# Designing an antibody Fv against Doc toxin

The target is Doc toxin (death on curing protein) from Gammaproteobacteria.

Target sequence: MKLTYTLEAVNDLIRLREFIEDKNPQAAQRIAKELIRGIKQLKSFPLMGVEVEEAPAPEMIRDLIIGGYIARYLVHSNEVYILRIWQHKEQRL

Starting heavy and light chains, each numbered sequentially: VH: EVQLVQSGAEVKKPGESLKISCKGSGYTYTNLLVGWVRQMPGKGLEWMGIILVGESDTRYSPSFQGQVTISADKSITTAYLQWSSLKASDTAMYYCARVNFLAIYDYWGQGTLVTVSS VL: DIVMTQTPLSSPVTLGQPASISCRSSQSLEDDDGFIILSWLQQRPGQPPRLLIYDVTKRFSGVPDRFSGSGAGTDFTLKISRVEAEDVGVYYCMQSTFNPSTFGGGTKVEIK

Predicted starting complex, target first:
Amino acid sequence: MKLTYTLEAVNDLIRLREFIEDKNPQAAQRIAKELIRGIKQLKSFPLMGVEVEEAPAPEMIRDLIIGGYIARYLVHSNEVYILRIWQHKEQRL
Amino acid sequence: EVQLVQSGAEVKKPGESLKISCKGSGYTYTNLLVGWVRQMPGKGLEWMGIILVGESDTRYSPSFQGQVTISADKSITTAYLQWSSLKASDTAMYYCARVNFLAIYDYWGQGTLVTVSS
Amino acid sequence: DIVMTQTPLSSPVTLGQPASISCRSSQSLEDDDGFIILSWLQQRPGQPPRLLIYDVTKRFSGVPDRFSGSGAGTDFTLKISRVEAEDVGVYYCMQSTFNPSTFGGGTKVEIK
């Protein structure tokens, strides 16, 4: 399964790293590594995320929760496209 | 908290079918990944396969491909391990375990003892 | 499949003394992104396996600090700095970096 980050997802990673780095540079690096590793699981299990909507085939949009973060991605044929990445802001989810 | 509860012990005869279960709870944001592990009497742990419960996406160890069926029912967050025709050599303890988003087997079920004898 | 070889098969240890368990893989457990997914499990008599160490060195929640993991490449070690009676059981290494996941053969720790 091919895994591709969109320009939007790359920019999201940069913004998240910069935001955290101002307060804790070590945490910023650790969180970035955890995000990359968690997202990499989609190469083996592309449907691991929770469906965002009841989209008809062939396109599926899903959210993978990685610690305190969400990666939204599209599964299309044998490809996974990481669309957006953001911090989960609700404490009680 | 994540919990895996397995079905009870089974005593069977060779040639009979069997389906054992592993029900997950405490899971809120992602589909449940469940690995199955065999432990023959007095022996070590053997990885059998893994299933994504919500989507029934399954992978098998080469040693177990075609020997068992791993399946799931997403409506009740349950994974299954199934034999169509049991053999005496299937006598073992069977464990399920959760695989988290970092590919770590962090929570284990209590085990299901399967005894197959004439 | 990656073969995981554990030594020793049995480790009789005096209470309060250290124990060291080795695990060797048939190939490097480092993937192309530099991640190593190696875990150590404990199975006490009559109990299911329990996660002790993940990612080579990290203790799982509730695991005492007398347990430590180390290693890289193909060679990995679990150490118990001071063996206690509750540490009796069988210890397994497990790799999940590459499919299929595979276990070591186990090391029995017992009090002599």
């Amino acid at each position: 399964m091919k895994l591709t980050y969109t320009l939007e997802a790359v920019n999201d990673l940069i913004r998240l790293r910069e935001f955290i780095e101002d307060k804790n540079p070590q945490a910023a690096q650790r969180i970035a590594k955890e995000l990359i590793r968690g997202i990499k699981q989609l190469k083996s299990f592309p449907l691991m995320g929770v469906e965002v909507e009841e989209a008809p085939a062939p396109e599926m949009i899903r959210d993978l929760i990685i610690g305190g973060y969400i990666a939204r991605y599209l599964v299309h044929s044998n490809e996974v496209y990481i669309l957006r990445i953001w911090q989960h802001k609700e404490q009680r989810l | 908290e994540v919990q895996l509860v397995q079905s009870g012990a089974e005593v069977k005869k060779p040639g009979e079918s069997l389906k054992i279960s592993c029900k997950g709870s405490g899971y809120t944001y992602t589909n449940l990944l469940v690995g199955w592990v065999r432990q023959m009497p007095g022996k070590g742990l053997e990885w059998m396969g893994i299933i994504l419960v919500g989507e029934s996406d399954t992978r098998y160890s080469p040693s177990f491909q075609g020997q068992v069926t791993i399946s799931a029912d997403k409506s009740i967050t349950t994974a299954y391990l199934q034999w169509s025709s049991l053999k005496a050599s299937d006598t073992a303890m069977y464990y399920c375990a959760r695989v988290n988003f970092l590919a770590i087997y962090d929570y284990w079920g209590q085990g299901t003892l399967v005894t197959v004898s004439s | 499949d990656i073969v995981m070889t554990q030594t020793p098969l049995s480790s009789p240890v005096t209470l309060g003394q250290p124990a060291s368990i080795s695990c060797r893989s048939s190939q490097s457990l480092e993937d192309d992104d530099g991640f190593i997914i190696l875990s150590w499990l404990q199975q006490r008599p009559g109990q299911p396996p329990r996660l002790l160490i993940y990612d080579v060195t990290k203790r799982f929640s509730g695991v005492p600090d007398r347990f430590s993991g180390s290693g890289a490449g193909t060679d990995f070690t679990l150490k118990i700095s001071r063996v206690e009676a509750e540490d009796v059981g069988v210890y397994y290494c497990m790799q999940s970096t590459f499919n299929p996941s595979t276990f070591g053969g186990g090391t029995k720790v017992e009090i002599k």

All structures and binding effects here are computed, not measured.

## Mutant 1

Heavy R59Q/A103L with light D33Q/D55Q, placed in the starting design, sharply weakens predicted binding. Originally, heavy R59 touches target S44 and F45, while light D33 and D55 form salt bridges with target K40 and R37. Removing these charges may be costly, but the mutant cannot be placed reliably. The starting design remains the current lead.

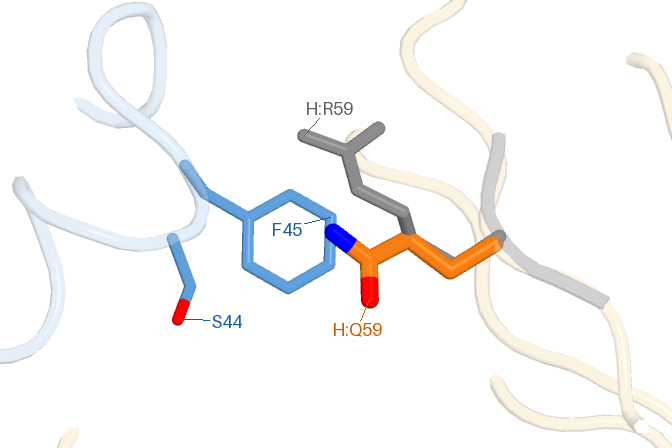
Heavy R59Q overlaid on the earlier pose, with the old side chain gray, the new one orange, and target S44 and F45 blue. The close-ups each come from a single predicted structure, whose polar contacts are dashed; the discussion ignores those that don't recur across predictions.

## Mutant 2

The binder with heavy L52Y/R59T is predicted to fall far short of the current lead. Heavy L52 normally rests against target L47 and M48. No dependable structure emerges, but tyrosine may crowd that patch, and threonine is probably too short to reach the target S44 backbone.

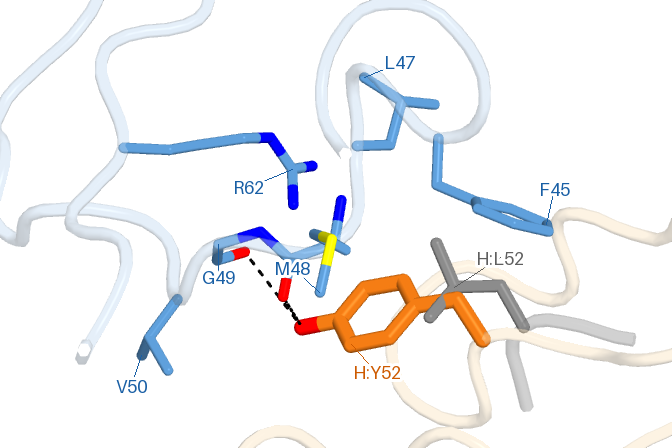
Heavy L52Y near target F45, L47 and M48.

## Mutant 3

The heavy L33Y/R59E/L102G plus light D33N variant is expected to lose much of its affinity. In the current lead, heavy L33 covers target F45 and M48, and heavy L102 lies along target R37. The changes plausibly disturb both nonpolar contact and charge pairing, though the new arrangement is uncertain.

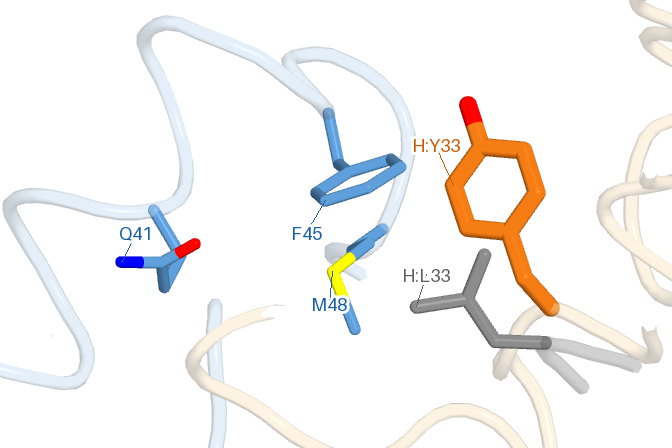
Heavy L33Y beside target Q41, F45 and M48.

## Mutant 4

Following heavy Y29S/E55R, the complex shows impaired binding in the model. Serine gives up most of the tyrosine's contact with target I65. Heavy R55 still touches target L47 but sets a positive charge near target R62, where glutamate made a salt bridge. Light D32 also loses its bridge to target K40. The contacts do not single out a cause.

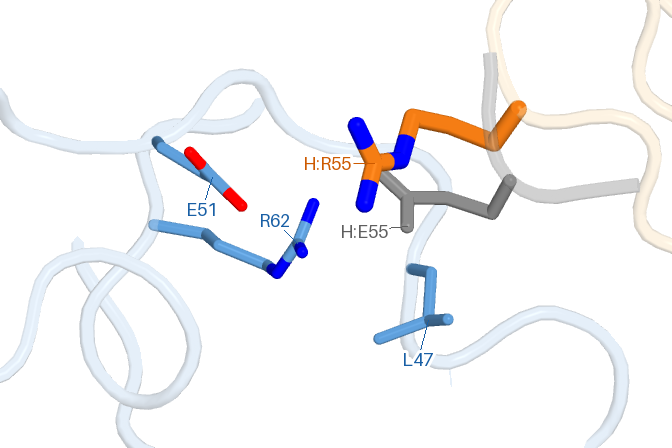
Heavy E55R with target L47, E51 and R62.

## Mutant 5

Given heavy E55Q/F101T/A103S and light I37Q, the binder is predicted to bind about as before. The salt bridge to target R62 disappears, and heavy 101 trades target Q41 and I66 for M48. Heavy S103 gains a hydrogen bond to target Q41, while light Q37 stays against target R37. Gains may offset losses, and the changes are not kept.

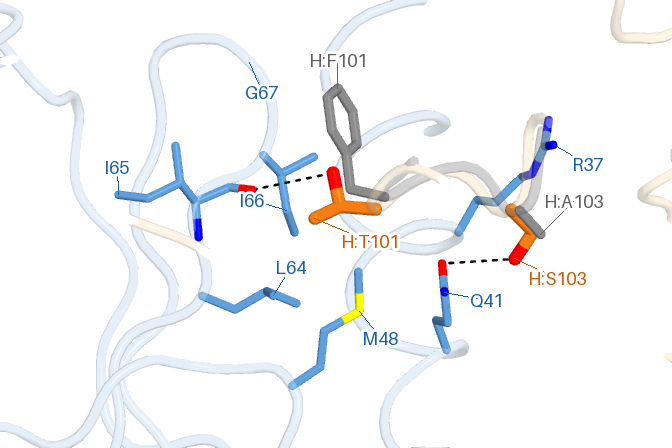
Heavy F101T/A103S among target Q41, M48 and I66.

## Mutant 6

Heavy A103L with light I37V, placed in the current lead, shifts predicted binding unfavorably. Leucine meets target Q41 more fully, and heavy N31 gains a hydrogen bond to the target G49 backbone. However, the shorter valine scarcely reaches target R37, and light F35 leaves target I36. Looser light-chain packing may outweigh the gains.

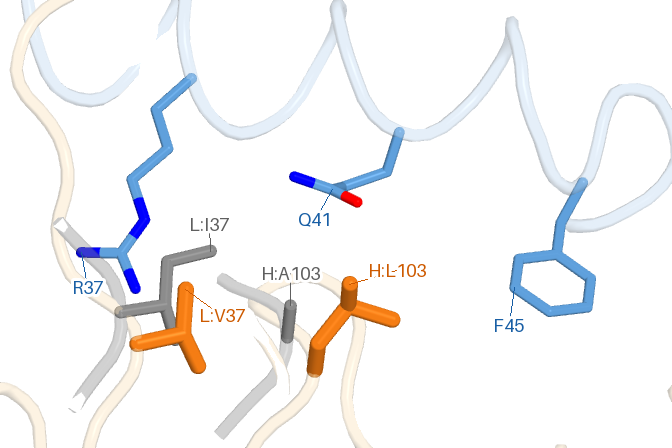
Heavy A103L and light I37V near target R37, Q41 and F45.

## Mutant 7

The binder with heavy R59Y and light D31H/D32P/D33N greatly underperforms the current lead in the prediction. The replaced aspartates all pair with target K40, so erasing this acidic cluster is a plausible cause, as is losing heavy R59. The modelled complex is too uncertain to decide.

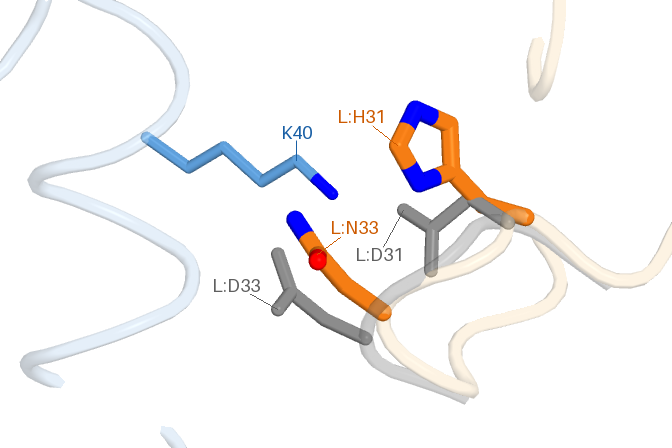
Light D31H/D33N overlaid on the earlier pose beside target K40.

## Mutant 8

The heavy I50F/F101Y variant is expected to lose affinity. Heavy 50 still touches target F45. Heavy 101 keeps its contact with target I66 but exchanges its backbone hydrogen bond to target Q41 for a bond to the target G67 backbone. The extra bulk may fit poorly, though the contacts offer no clear explanation.

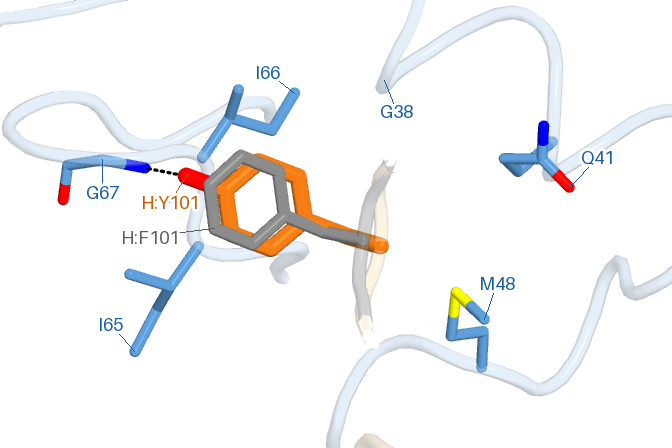
Heavy F101Y with target Q41, I66 and G67.

## Mutant 9

Following heavy L52F/F101R/L102Y and light F35Y, the complex shows severely impaired predicted binding. The original side chains lie against target L47, M48, I66, R37 and I36. Larger or more polar replacements may not suit these close contacts, but their placement is unresolved.

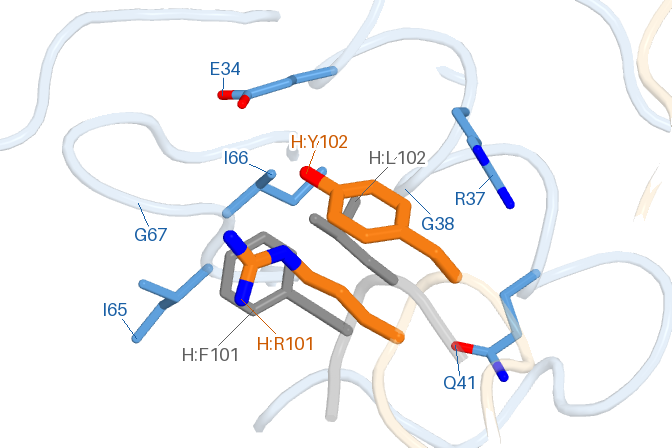
Heavy F101R/L102Y near target R37, Q41 and I66.

## Mutant 10

With heavy Y29V/R59L/A103L and light F35Y, the binder is predicted to engage the target far less readily. No trustworthy geometry results. Leucine cannot reproduce the side-chain hydrogen bond from heavy R59 to target S44, and valine offers target I65 less surface than heavy Y29 does, so both may contribute.

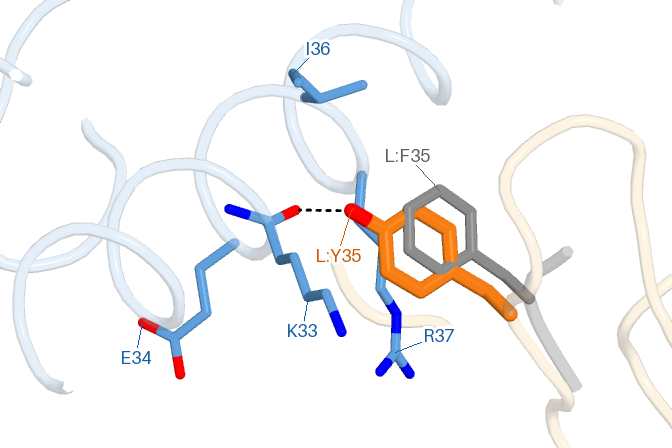
Light F35Y beside target K33, I36 and R37.

## Mutant 11

Heavy E55W with light F35E, introduced into the current lead, shifts computed binding strongly for the worse. Tryptophan puts a bulky ring where glutamate meets target L47 and R62, while light 35 loses the ring that covers target I36 and R37. Without a reliable structure, the cause stays open.

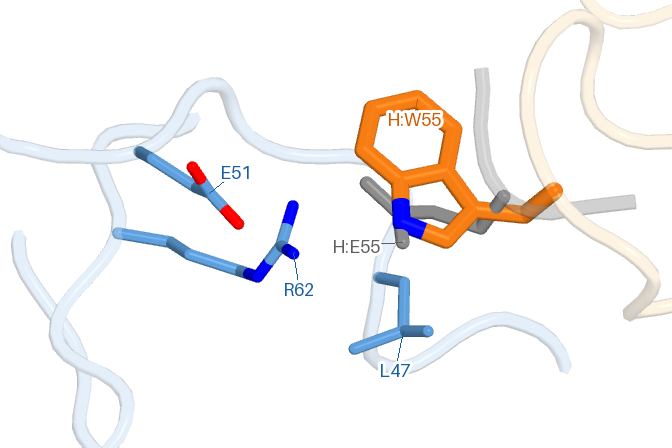
Heavy E55W near target L47, E51 and R62.

## Mutant 12

The binder with heavy Y29V/F101E and light D31T/D33Q is predicted to trail the current lead by a wide margin. It gives up aromatic rings at target I65 and I66 and negative charges around target K40. Either loss could matter, and the new contacts cannot be assigned.

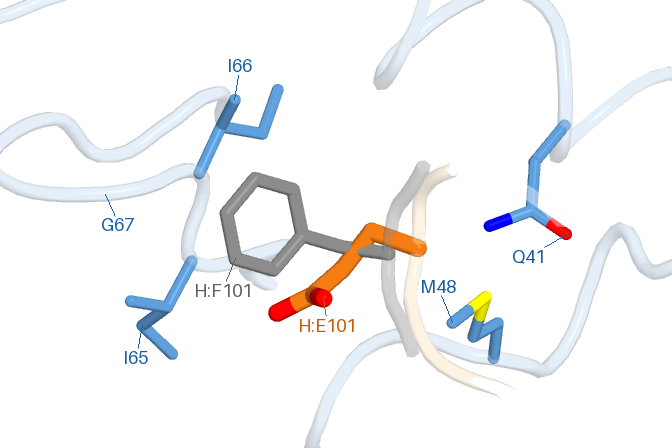
Heavy F101E overlaid on the earlier pose near target Q41, I65 and I66.

## Mutant 13

The heavy F101S plus light F35D variant is expected to gain affinity. Heavy 101 leaves target Q41 and I66 to hydrogen-bond with the target I65 backbone. Light 35 drops target I36, keeps R37 and forms a salt bridge with K40, which light D32 releases. Heavy Y29, T30 and A103 gain contacts with target H88, M48 and Q41, respectively. Smaller polar residues may let the loops settle better, though neither change is tested alone. This becomes the current lead.

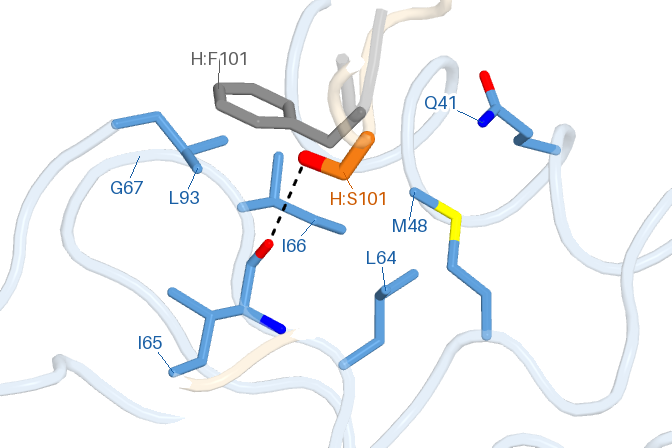
Heavy F101S among target Q41, I65 and I66.

## Mutant 14

Following heavy L33F/D57I, the complex shows weaker predicted binding. Both positions still touch target F45, and heavy 33 retains target M48. However, heavy T30 and N31 lose contacts with M48, and heavy Y29 leaves target H88, suggesting that added bulk displaces this loop.

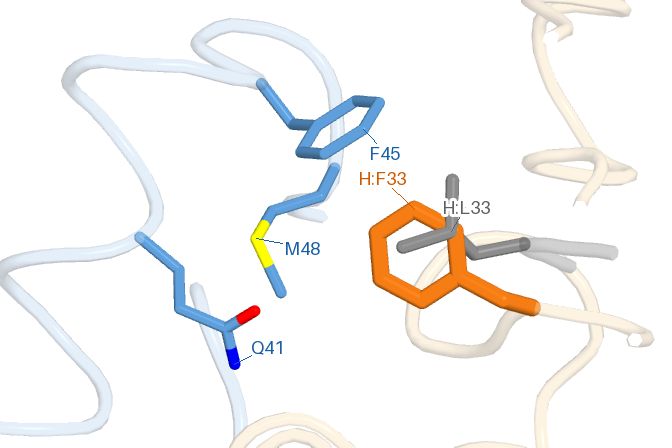
Heavy L33F beside target Q41, F45 and M48.

## Mutant 15

Carrying heavy L52I/L102D, the binder binds much less readily in the model. Heavy 52 swaps target M48 for F45. Heavy D102 keeps the backbone bond to target R37 and adds a bond to G38, but loses leucine's packing against target E34 and R37. Backbone bonds from heavy N100 and A103 to target Q41 vanish, and heavy E55 nears the like-charged target E51. The added bond apparently cannot repay these costs.

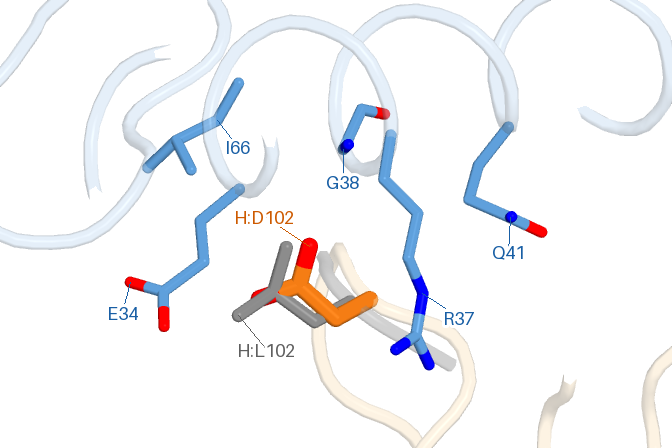
Heavy L102D with target E34, R37, G38 and Q41.

## Mutant 16

Heavy L33F/D57Y/S101D/L102I, placed in the current lead, greatly reduces predicted binding. New rings may crowd target F45, and aspartate may sit poorly where heavy S101 bonds to the target I65 backbone. No credible binding geometry is available to check either idea.

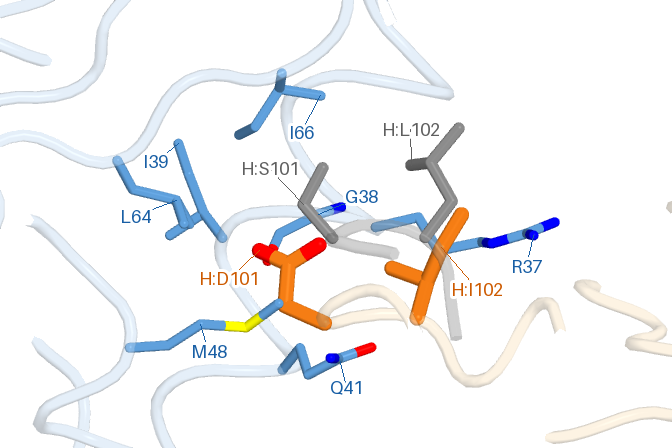
Heavy S101D/L102I overlaid on the earlier pose near target R37, G38 and I66.

## Mutant 17

The binder with heavy E55R/D57E/A103D and light D35T is predicted to outbind the current lead. The pose shifts. Heavy 55, which touches only target L47 beforehand, adds a hydrogen bond to that residue's backbone despite the nearby positive target R62. Heavy E57 stays on target F45, heavy D103 replaces a backbone bond to target Q41 with side-chain bonding and packing, and light T35 holds target K40 by a hydrogen bond instead of a salt bridge.

Heavy N31 and S101 gain bonds to the backbones of target I65 and G38, while heavy Y29 and T30 lose packing. The new hydrogen bonds may explain the gain, but no single change can be credited. This becomes the current lead.

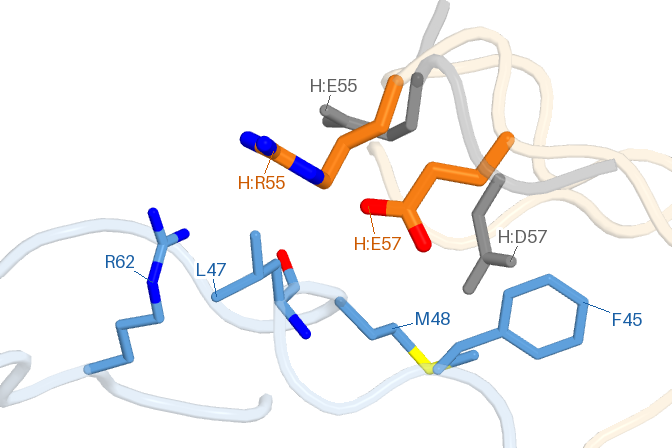
Heavy E55R/D57E near target F45, L47 and R62, with the old binder overlaid on the new pose.

## Mutant 18

The heavy Y29S/S101Y/D103G plus light T35F variant is expected to lose a great deal of affinity. Heavy S29 only grazes the target. Heavy Y101 leaves target G38 for Q41, I66 and G67, glycine nearly abandons target Q41, and light F35 regains target I36 but loses the K40 bond. Heavy N31 and R55 also lose their bonds to the target backbone. Added packing seems a poor substitute for these polar contacts.

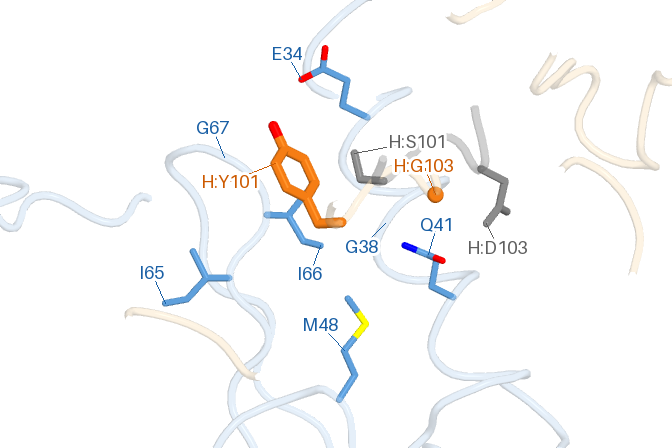
Heavy S101Y/D103G among target G38, Q41, I66 and G67.

## What the target wants from a binder

The best design is mutant 17, carrying heavy E55R/D57E/F101S/A103D and light F35T. It is predicted to bind far better than the start, with moderate confidence in its interface.

Final sequence: VH: EVQLVQSGAEVKKPGESLKISCKGSGYTYTNLLVGWVRQMPGKGLEWMGIILVGRSETRYSPSFQGQVTISADKSITTAYLQWSSLKASDTAMYYCARVNSLDIYDYWGQGTLVTVSS VL: DIVMTQTPLSSPVTLGQPASISCRSSQSLEDDDGTIILSWLQQRPGQPPRLLIYDVTKRFSGVPDRFSGSGAGTDFTLKISRVEAEDVGVYYCMQSTFNPSTFGGGTKVEIK

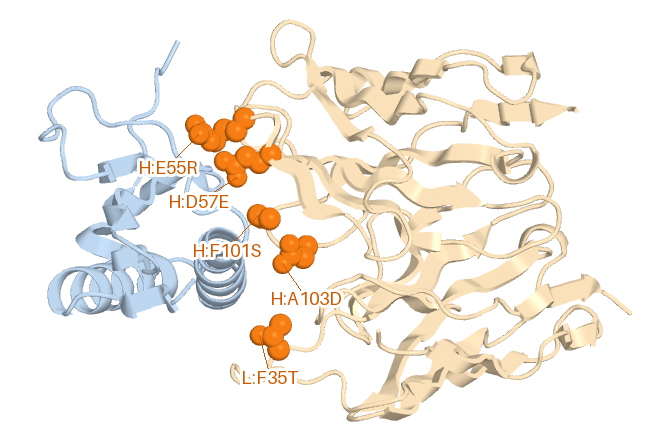
The final complex, with the target pale blue, the binder pale orange and side chains that differ from the start as orange spheres.

The predictions favor leucines at heavy 33 and 52 against target F45 and M48, and at heavy 102 along target R37. They also favor heavy R59 at target S44 and F45. Every mutant replacing one of these fares worse, although always alongside other changes.

Target K33, R37, K40 and K43 form a basic surface suited to acidic light D31, D33 and D55. The favored combinations put small polar residues at heavy 101 and light 35, and offer target Q41 hydrogen bonds from heavy D103 and the heavy N100 backbone. Arginine at heavy 55 appears in both a predicted loss and a predicted gain, so it is best judged with its accompanying changes.

The predictions argue against crowding target F45 and M48 with aromatic rings, stripping the light chain's acidic cluster, or trading hydrogen bonds for bulk.